# Shaping a minibinder against a LuxR-type helix-turn-helix domain

The target was the sequence below, from a protein with a LuxR-type helix-turn-helix domain, a fold known for binding DNA.

Target: MNMQTTIRQCPLDTTDKEIIKMLAEGRSRKDIAFQRHVSESAICQRIQSASKMLRIPRKDAALVAVAFRNGWLS

Starting minibinder, 94 residues: NMAAALLAAANEGLNFEDDPPEELIQFISILIEVFTEMRSKMKDKKMKKKLQKAITKLTKHKKKLKKKAIKLVMKQGKSPDSRGVKALFAVLAQ

Here is the predicted structure of the unmutated complex.
Amino acid sequence: MNMQTTIRQCPLDTTDKEIIKMLAEGRSRKDIAFQRHVSESAICQRIQSASKMLRIPRKDAALVAVAFRNGWLS
Amino acid sequence: NMAAALLAAANEGLNFEDDPPEELIQFISILIEVFTEMRSKMKDKKMKKKLQKAITKLTKHKKKLKKKAIKLVMKQGKSPDSRGVKALFAVLAQ
């Protein structure tokens, strides 16, 4: 057990988790934006910010994979 | 099906091979780890085969990227002590 394990609680808010769940279902950024009544740019900004916070590549698959690995999609 | 969706999204992410080698290597390492876990829990034989094929392709691609990244750094004549070179070697050691 170490500090890294304690700090690795989900740092993403509810909205980011919902977006990542929709990505995990195979939905495009356009479809996600449409369903959430926001611009595609708003979705892109949230994805970029989440990727930066998690220090992972800015790729949808990386976000989904990391969220799955950490149990955030359940 | 999350495994199928992730496989498709992973292929899209790999189409940007002009991305920094260290980012692509990190991306591939994450995918290998997660696909390996998904495969170990998967009951559907067809999907297990797809996941294994993806793991095999990603492992091979990661090796190629590591070789390309090393050659690129050496060709540019960069100091071994540069911050960028140190970051690259840390990723390659994974």
């Amino acid at each position: 057990m170490n500090m890294q394990t304690t700090i690795r609680q989900c740092p993403l808010d509810t909205t980011d988790k919902e977006i990542i769940k929709m990505l995990a279902e195979g939905r495009s950024r356009k479809d996600i934006a449409f369903q959430r009544h926001v611009s595609e740019s708003a979705i892109c900004q949230r994805i970029q910010s989440a990727s930066k916070m998690l220090r992972i590549p800015r790729k949808d698959a990386a976000l989904v994979a990391v969220a799955f690995r950490n149990g955030w999609l359940s | 099906n999350m495994a199928a969706a992730l496989l498709a999204a992973a292929n899209e992410g790999l189409n940007f091979e002009d991305d920094p080698p260290e980012e692509l290597i990190q991306f591939i390492s994450i995918l290998i780890e997660v696909f390996t876990e998904m495969r170990s829990k998967m009951k559907d034989k067809k999907m297990k085969k797809k996941l294994q094929k993806a793991i095999t392709k990603l492992t091979k691609h990661k090796k190629k990227l590591k070789k390309k990244a090393i050659k690129l750094v050496m060709k540019q004549g960069k100091s071994p002590d540069s911050r960028g070179v140190k970051a690259l070697f840390a990723v390659l050691a994974q």

The site centred on a largely hydrophobic target helix carrying A61, A62, V64, A65, V66 and F68, flanked by the positive charges of K59 and R69. The preceding loop supplied R55, I56 and P57, and A24 lay on a neighbouring helix. The binder met this surface with its first two helices and the loop between them.

All structures and outcomes here were computed, and none was checked by experiment. Each candidate was compared with the working design, the best sequence up to that point.

## E33R and E37M

On the binder's second helix, E33 formed a salt bridge with target R69, and E37 lay against target F68. The complex bearing E33R and E37M was predicted to be far looser than the starting one. M37 still reached F68, but R33 put a positive charge beside R69. Trading attraction for repulsion was a plausible cause, though the methionine could have contributed.

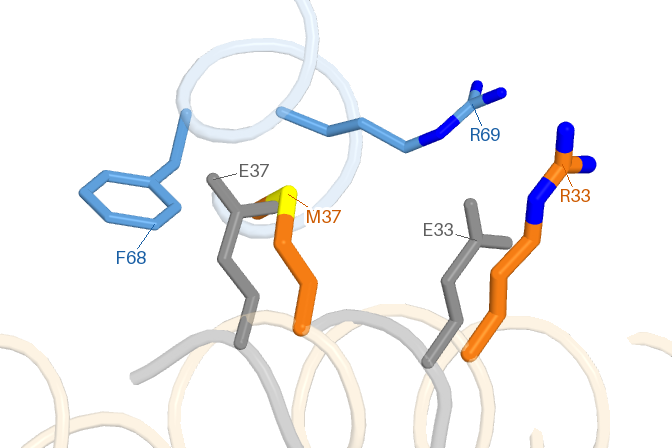
Binder changes E33R and E37M beside target F68 and R69, with old side chains gray, new ones orange and target residues blue. Each close-up shows one of several predicted models, with close polar atoms joined by dashes; the text goes by what most predictions agree on, which may be fewer bonds.

## E33D and K62L

E33D shortened the acid paired with target R69, while K62L replaced a third-helix lysine that had no steady target contact. Given both, the binder was expected to bind about as before, and neither was kept. D33 preserved the salt bridge, binder V34 gained contact with R69, and L62 made no lasting contact. The shorter acid apparently sufficed to reach the arginine.

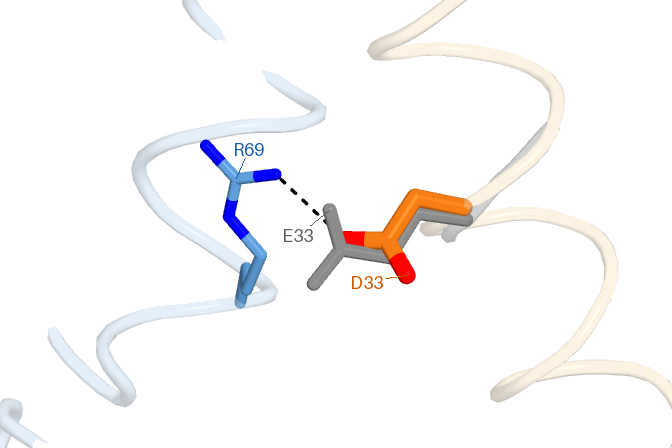
Binder change E33D beside target R69.

## E23K and L24R

Binder E23 and L24, early in the second helix, only brushed target P57 and K59, respectively. With E23K and L24R, the predicted affinity fell sharply. The binder could no longer be placed with confidence, leaving no new contacts to read. Added positive charge may have been unwelcome so near target K59.

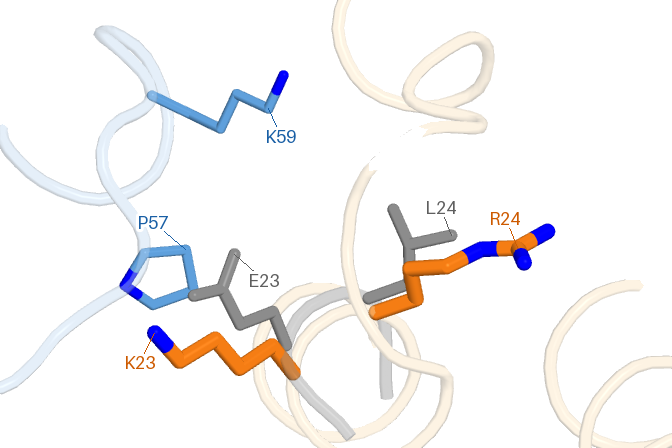
Binder changes E23K and L24R with target P57 and K59.

## M2W and F27I

Binder M2, at the start of the first helix, rested on target A24 and F68, while F27 in the second covered target P57, K59, A61 and A62. Introducing M2W and F27I gave much looser modelled binding, with no reliable arrangement of the complex. Isoleucine may have underfilled the phenyl ring's space, or tryptophan may have crowded the helix end.

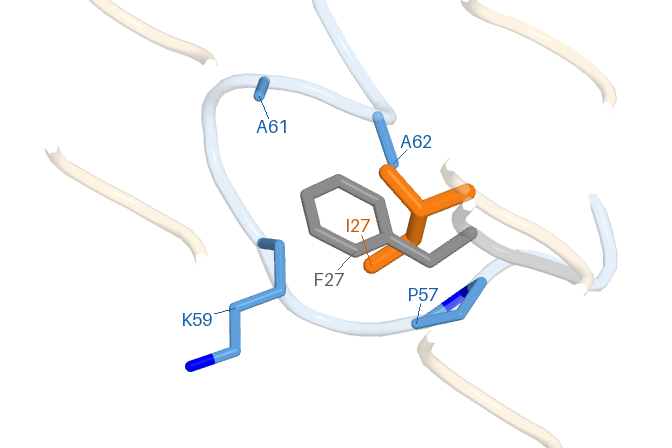
Binder change F27I with target P57, K59, A61 and A62.

## A10M and G13Y

In the first helix, binder A10 grazed target A61, and G13 made a backbone hydrogen bond to target K59. After A10M and G13Y, the computed affinity was far lower and the binder's position uncertain. Both changes added bulk where the helix approached the target, which could have prevented that close backbone contact.

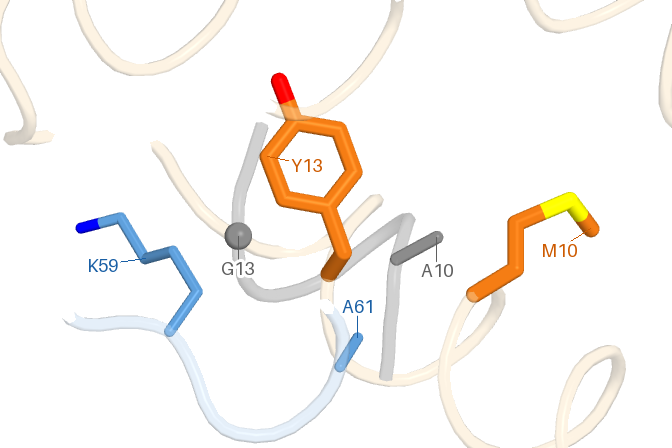
Binder changes A10M and G13Y with target K59 and A61.

## A5K and E33W

Binder A5, in the first helix, lightly touched target A24, E25 and G26, and E33 paired with target R69. With A5K and E33W, predicted binding came out much weaker than for the working design. No dependable structure emerged. Tryptophan could not supply the salt bridge, but its effect was inseparable from the lysine's.

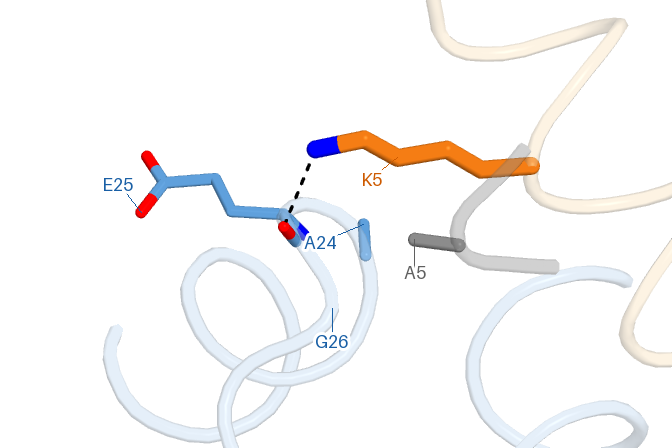
Binder change A5K with target A24, E25 and G26.

## L31I and E33D

Binder L31, in the second helix, skimmed target A61 and A65, near E33 and its bridge to target R69. The complex bearing L31I and E33D was predicted to be far looser. Yet I31 packed against A61, D33 kept the bridge, and binder V34 gained R69, so the contacts did not explain the loss. Since E33D had been tolerated alongside K62L, I suspected that the beta-branched isoleucine disturbed the binder's own helix packing.

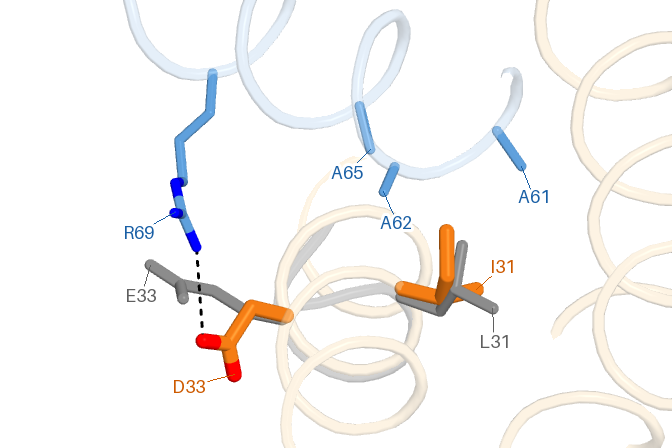
Binder changes L31I and E33D with target A61, A62, A65 and R69.

## A9V and Q26L

Binder A9, in the first helix, sat against target A61. Q26, in the second, lay on target P57 and hydrogen-bonded to the backbone of R55. Given A9V and Q26L, the binder was expected to bind far worse, and its placement became unreliable. Leucine could not make glutamine's side-chain hydrogen bond, and valine is less comfortable in a helix than alanine, so either might have mattered.

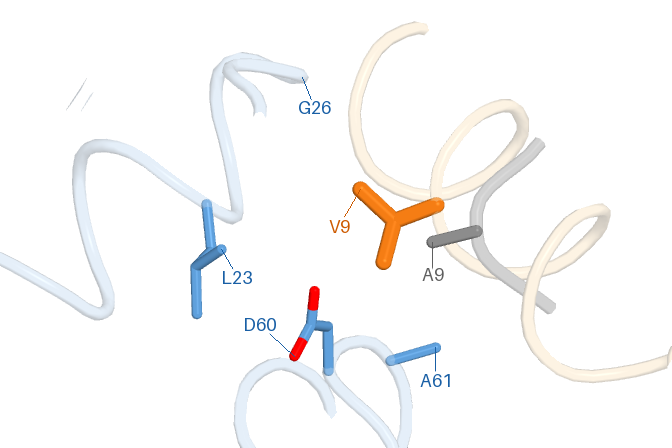
Binder change A9V with target L23, G26, D60 and A61.

## G13K and F27W

Both binder residues met target K59: G13 through its backbone, and F27 as part of its packing across P57, A61 and A62. With G13K and F27W, the predicted affinity fell steeply, and no trustworthy complex was found. Lysine brought bulk and like charge toward K59, while tryptophan may have been too large for the space that held phenylalanine.

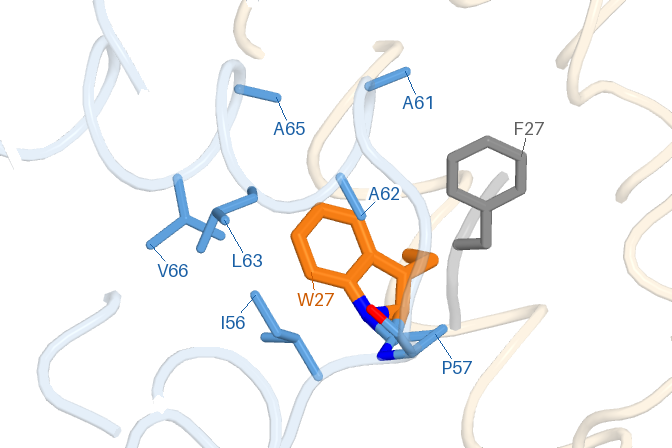
Binder change F27W with target I56, P57, A61, A62, L63, A65 and V66.

## A9L and E33D

Binder A9 touched target A61 with its methyl group, and E33 bridged to target R69. Introducing A9L and E33D gave tighter modelled binding, and this candidate became the working design. L9 reached target D60 as well as A61, D33 held the bridge, and binder V34 again gained R69. Leucine plausibly covered more surface while suiting the helix, although neither change was tested alone.

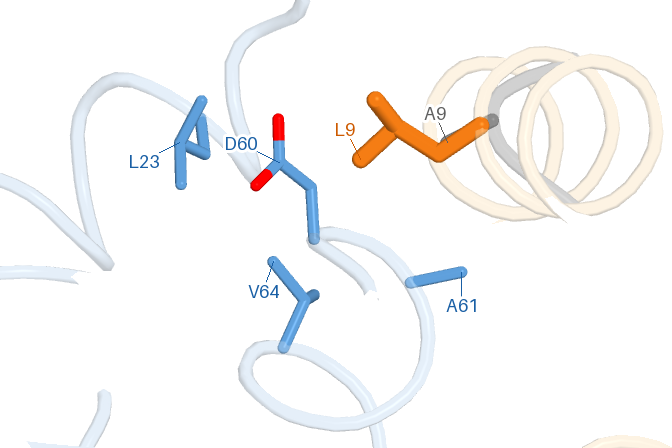
Binder change A9L with target L23, D60, A61 and V64.

## L9V and Q26F

Binder L9 now packed against target D60 and A61, while Q26 still bonded to the backbone of target R55 and rested on P57. After L9V and Q26F, the computed affinity was far lower, with no confidently placed binder. As with A9V and Q26L, valine at position 9 came with loss of the glutamine, so shorter reach and a missing hydrogen bond both remained possible explanations.

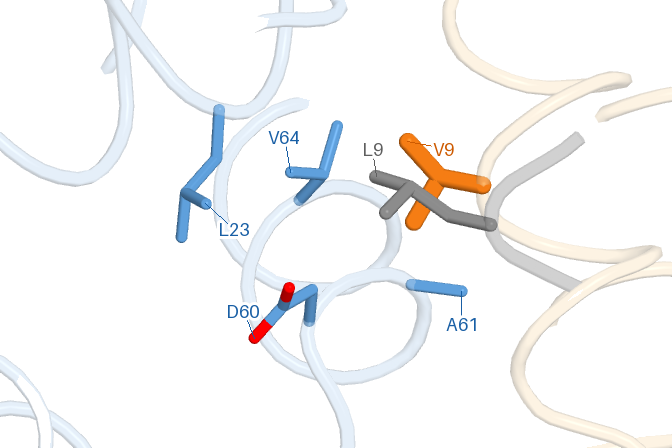
Binder change L9V with target L23, D60, A61 and V64.

## L6F and F27V

Binder L6, in the first helix, lay across target A61, V64 and A65, next to the patch under F27. With L6F and F27V, predicted binding came out much weaker. F6 found no steady contact, and V27 kept target P57, K59 and A62 but lost A61. The hydrogen bonds from binder G13 and Q26 also vanished, as did a contact between binder M2 and target L73. Reshaping the hydrophobic centre seemed to have unseated both helices.

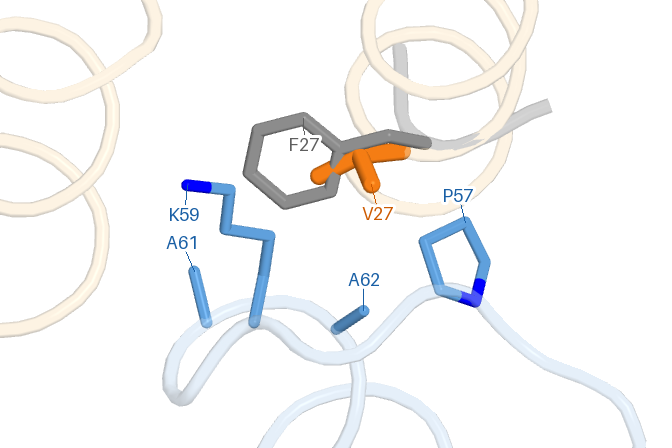
Binder change F27V with target P57, K59, A61 and A62.

## F16N and H61L

Binder F16, in the connecting loop, scarcely met target K59, and H61, in the third helix, had no steady target contact. The complex bearing F16N and H61L was predicted to be tighter, and both changes were carried forward. N16 still only grazed K59, L61 made no lasting contact, and binder E12 came near the like charge of target D60. None of that explained the gain, which may have arisen within the binder's own fold.

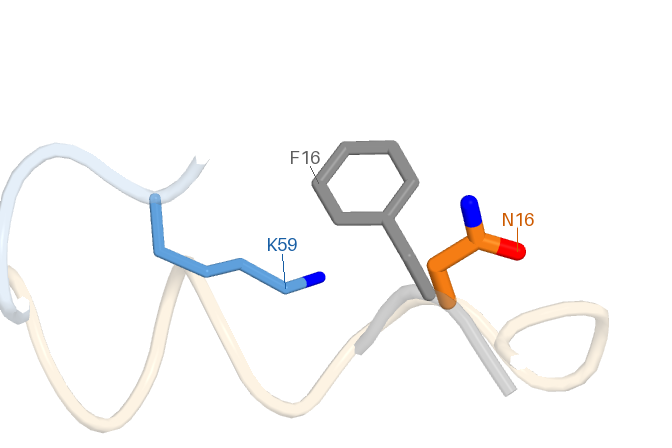
Binder change F16N beside target K59.

## E23R and I30V

In this working design, binder E23 rested on target P57, and I30, in the second helix, packed against target I56 and V66. Given E23R and I30V, the binder was expected to bind far worse. R23 sat near the like charge of target R58, V30 only skimmed target A65, V66 and R69, and binder E37 lost target F68. Repulsion and thinner packing were both plausible causes.

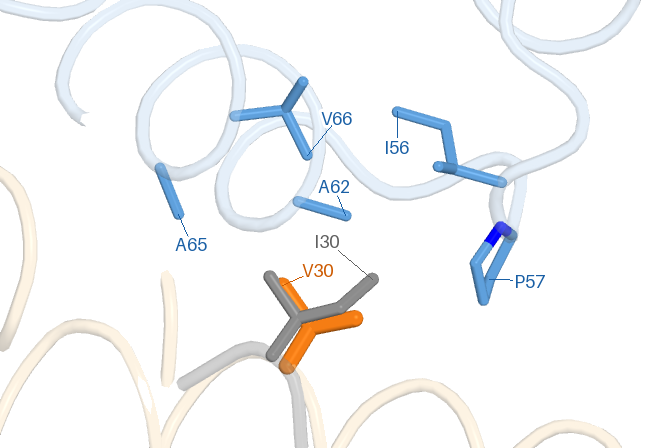
Binder change I30V with target I56, P57, A62, A65 and V66.

## A10K and D19T

Binder A10 grazed target A61, and D19, in the loop, formed a salt bridge with target K59. With A10K and D19T, the predicted affinity fell. K10 remained marginal, while T19 touched and hydrogen-bonded to K59. Binder L9 lost a contact it had acquired with target L23, and binder E23 left target P57. A neutral hydroxyl may have been a poorer partner for K59 than a carboxylate, though the added lysine could also have mattered.

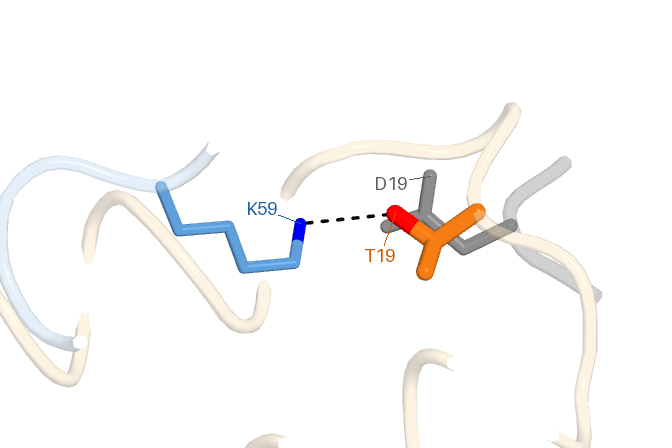
Binder change D19T beside target K59.

## A5G and D19S

Binder A5 by now packed against target A24, and D19 retained its bridge to target K59. Introducing A5G and D19S gave looser modelled binding. G5 hardly reached A24, S19 offered K59 a hydrogen bond without the charge, and binder E12 was no longer close to target D60. The result again suggested a preference for an acid at position 19, but glycine also removed packing and tends to destabilize helices.

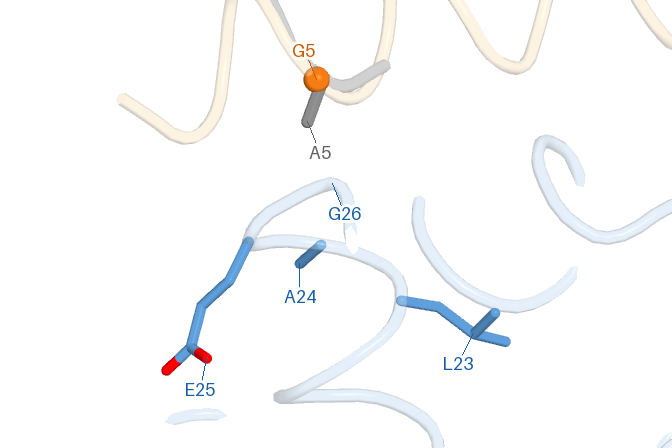
Binder change A5G with target L23, A24, E25 and G26.

## L9R and F27P

Binder L9 covered target L23, D60 and A61, and F27 spanned target P57, K59, A61 and A62. After L9R and F27P, the computed affinity was far lower, and the complex could not be modelled reliably. Arginine put charge on a partly hydrophobic patch, while proline removed the aromatic ring and probably distorted the second helix.

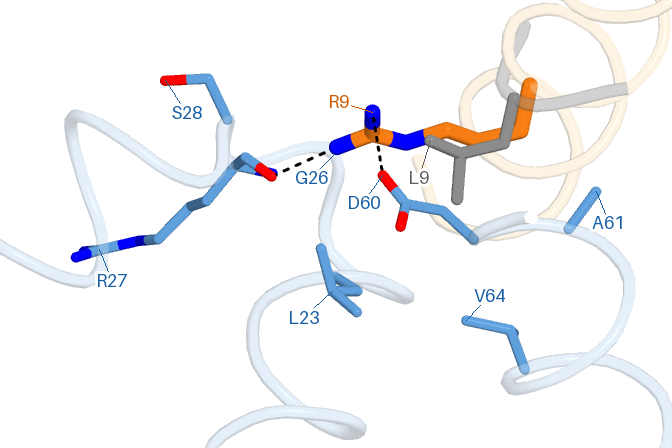
Binder change L9R with target L23, G26, R27, S28, D60, A61 and V64.

## A5Q and A10I

Binder A5 sat on target A24, and A10 lightly touched target A61. With A5Q and A10I, predicted binding came out much weaker. Q5 reached target E25 as well as A24, and I10 remained marginal. However, binder L9 lost target L23 and D60, and binder V34 lost target F68. The larger side chains may have shifted the binder off its seat.

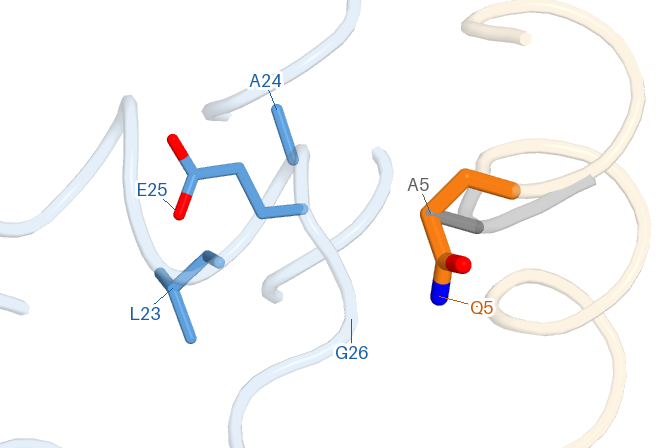
Binder change A5Q with target L23, A24, E25 and G26.

## A5R and E23Y

Binder A5 and E23 rested on target A24 and P57, respectively. The complex bearing A5R and E23Y was predicted to be looser. R5 lay against target E25 and hydrogen-bonded to its backbone, while Y23 packed on target P57 and K59 and bonded to the backbone of R58. Meanwhile, binder L9 lost target L23 and D60, and binder E12 no longer neighboured D60. The new peripheral bonds apparently did not repay the disturbed packing.

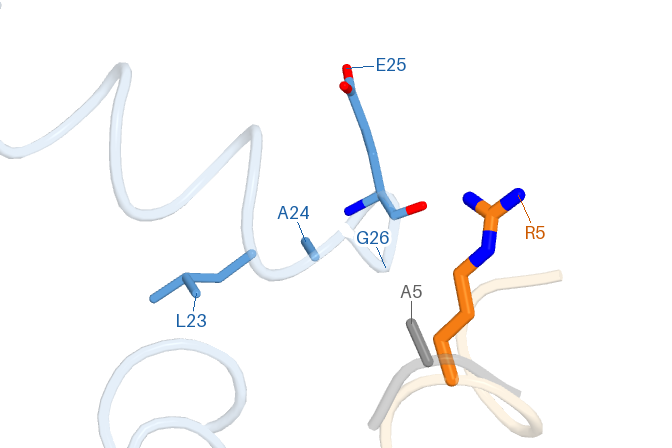
Binder change A5R with target L23, A24, E25 and G26.

## The final design and what the predictions favored

The best design carried A9L, F16N, E33D and H61L. It was predicted to bind far better than the start, with a confidently modelled interface.

Final binder: NMAAALLALANEGLNNEDDPPEELIQFISILIDVFTEMRSKMKDKKMKKKLQKAITKLTKLKKKLKKKAIKLVMKQGKSPDSRGVKALFAVLAQ

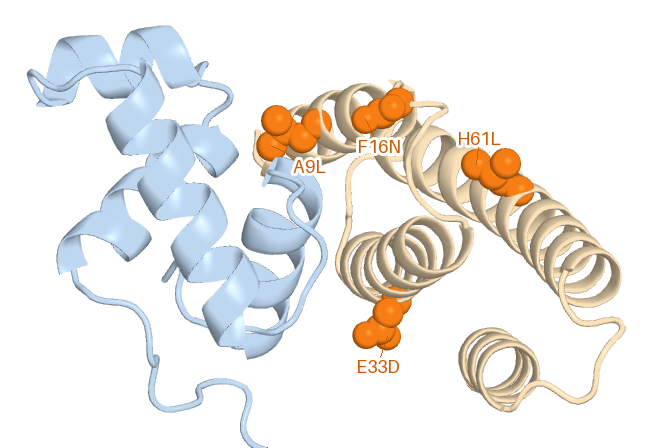
The final complex, with the target pale blue, the binder pale orange and side chains that differ from the start as orange spheres.

Because changes came in pairs, individual preferences remained inferences. The predictions favored a closely fitted hydrophobic centre: binder L6 and L9 around target A61, F27 between target P57 and A62, and I30 against target I56 and V66. Binder M2, V34, E37 and M38 gathered around target F68. Every candidate replacing F27 fared far worse, whether the substitute was larger or smaller.

Around that centre, the favored binder placed acids at positions 19 and 33, facing target K59 and R69. It kept Q26 for the backbone of target R55, glycine at 13 for the approach to K59, and alanines at 5 and 10. The predictions argued against positive charge at binder positions 23 and 33, added bulk at 5, 10 and 13, and new edge contacts gained at the expense of central packing.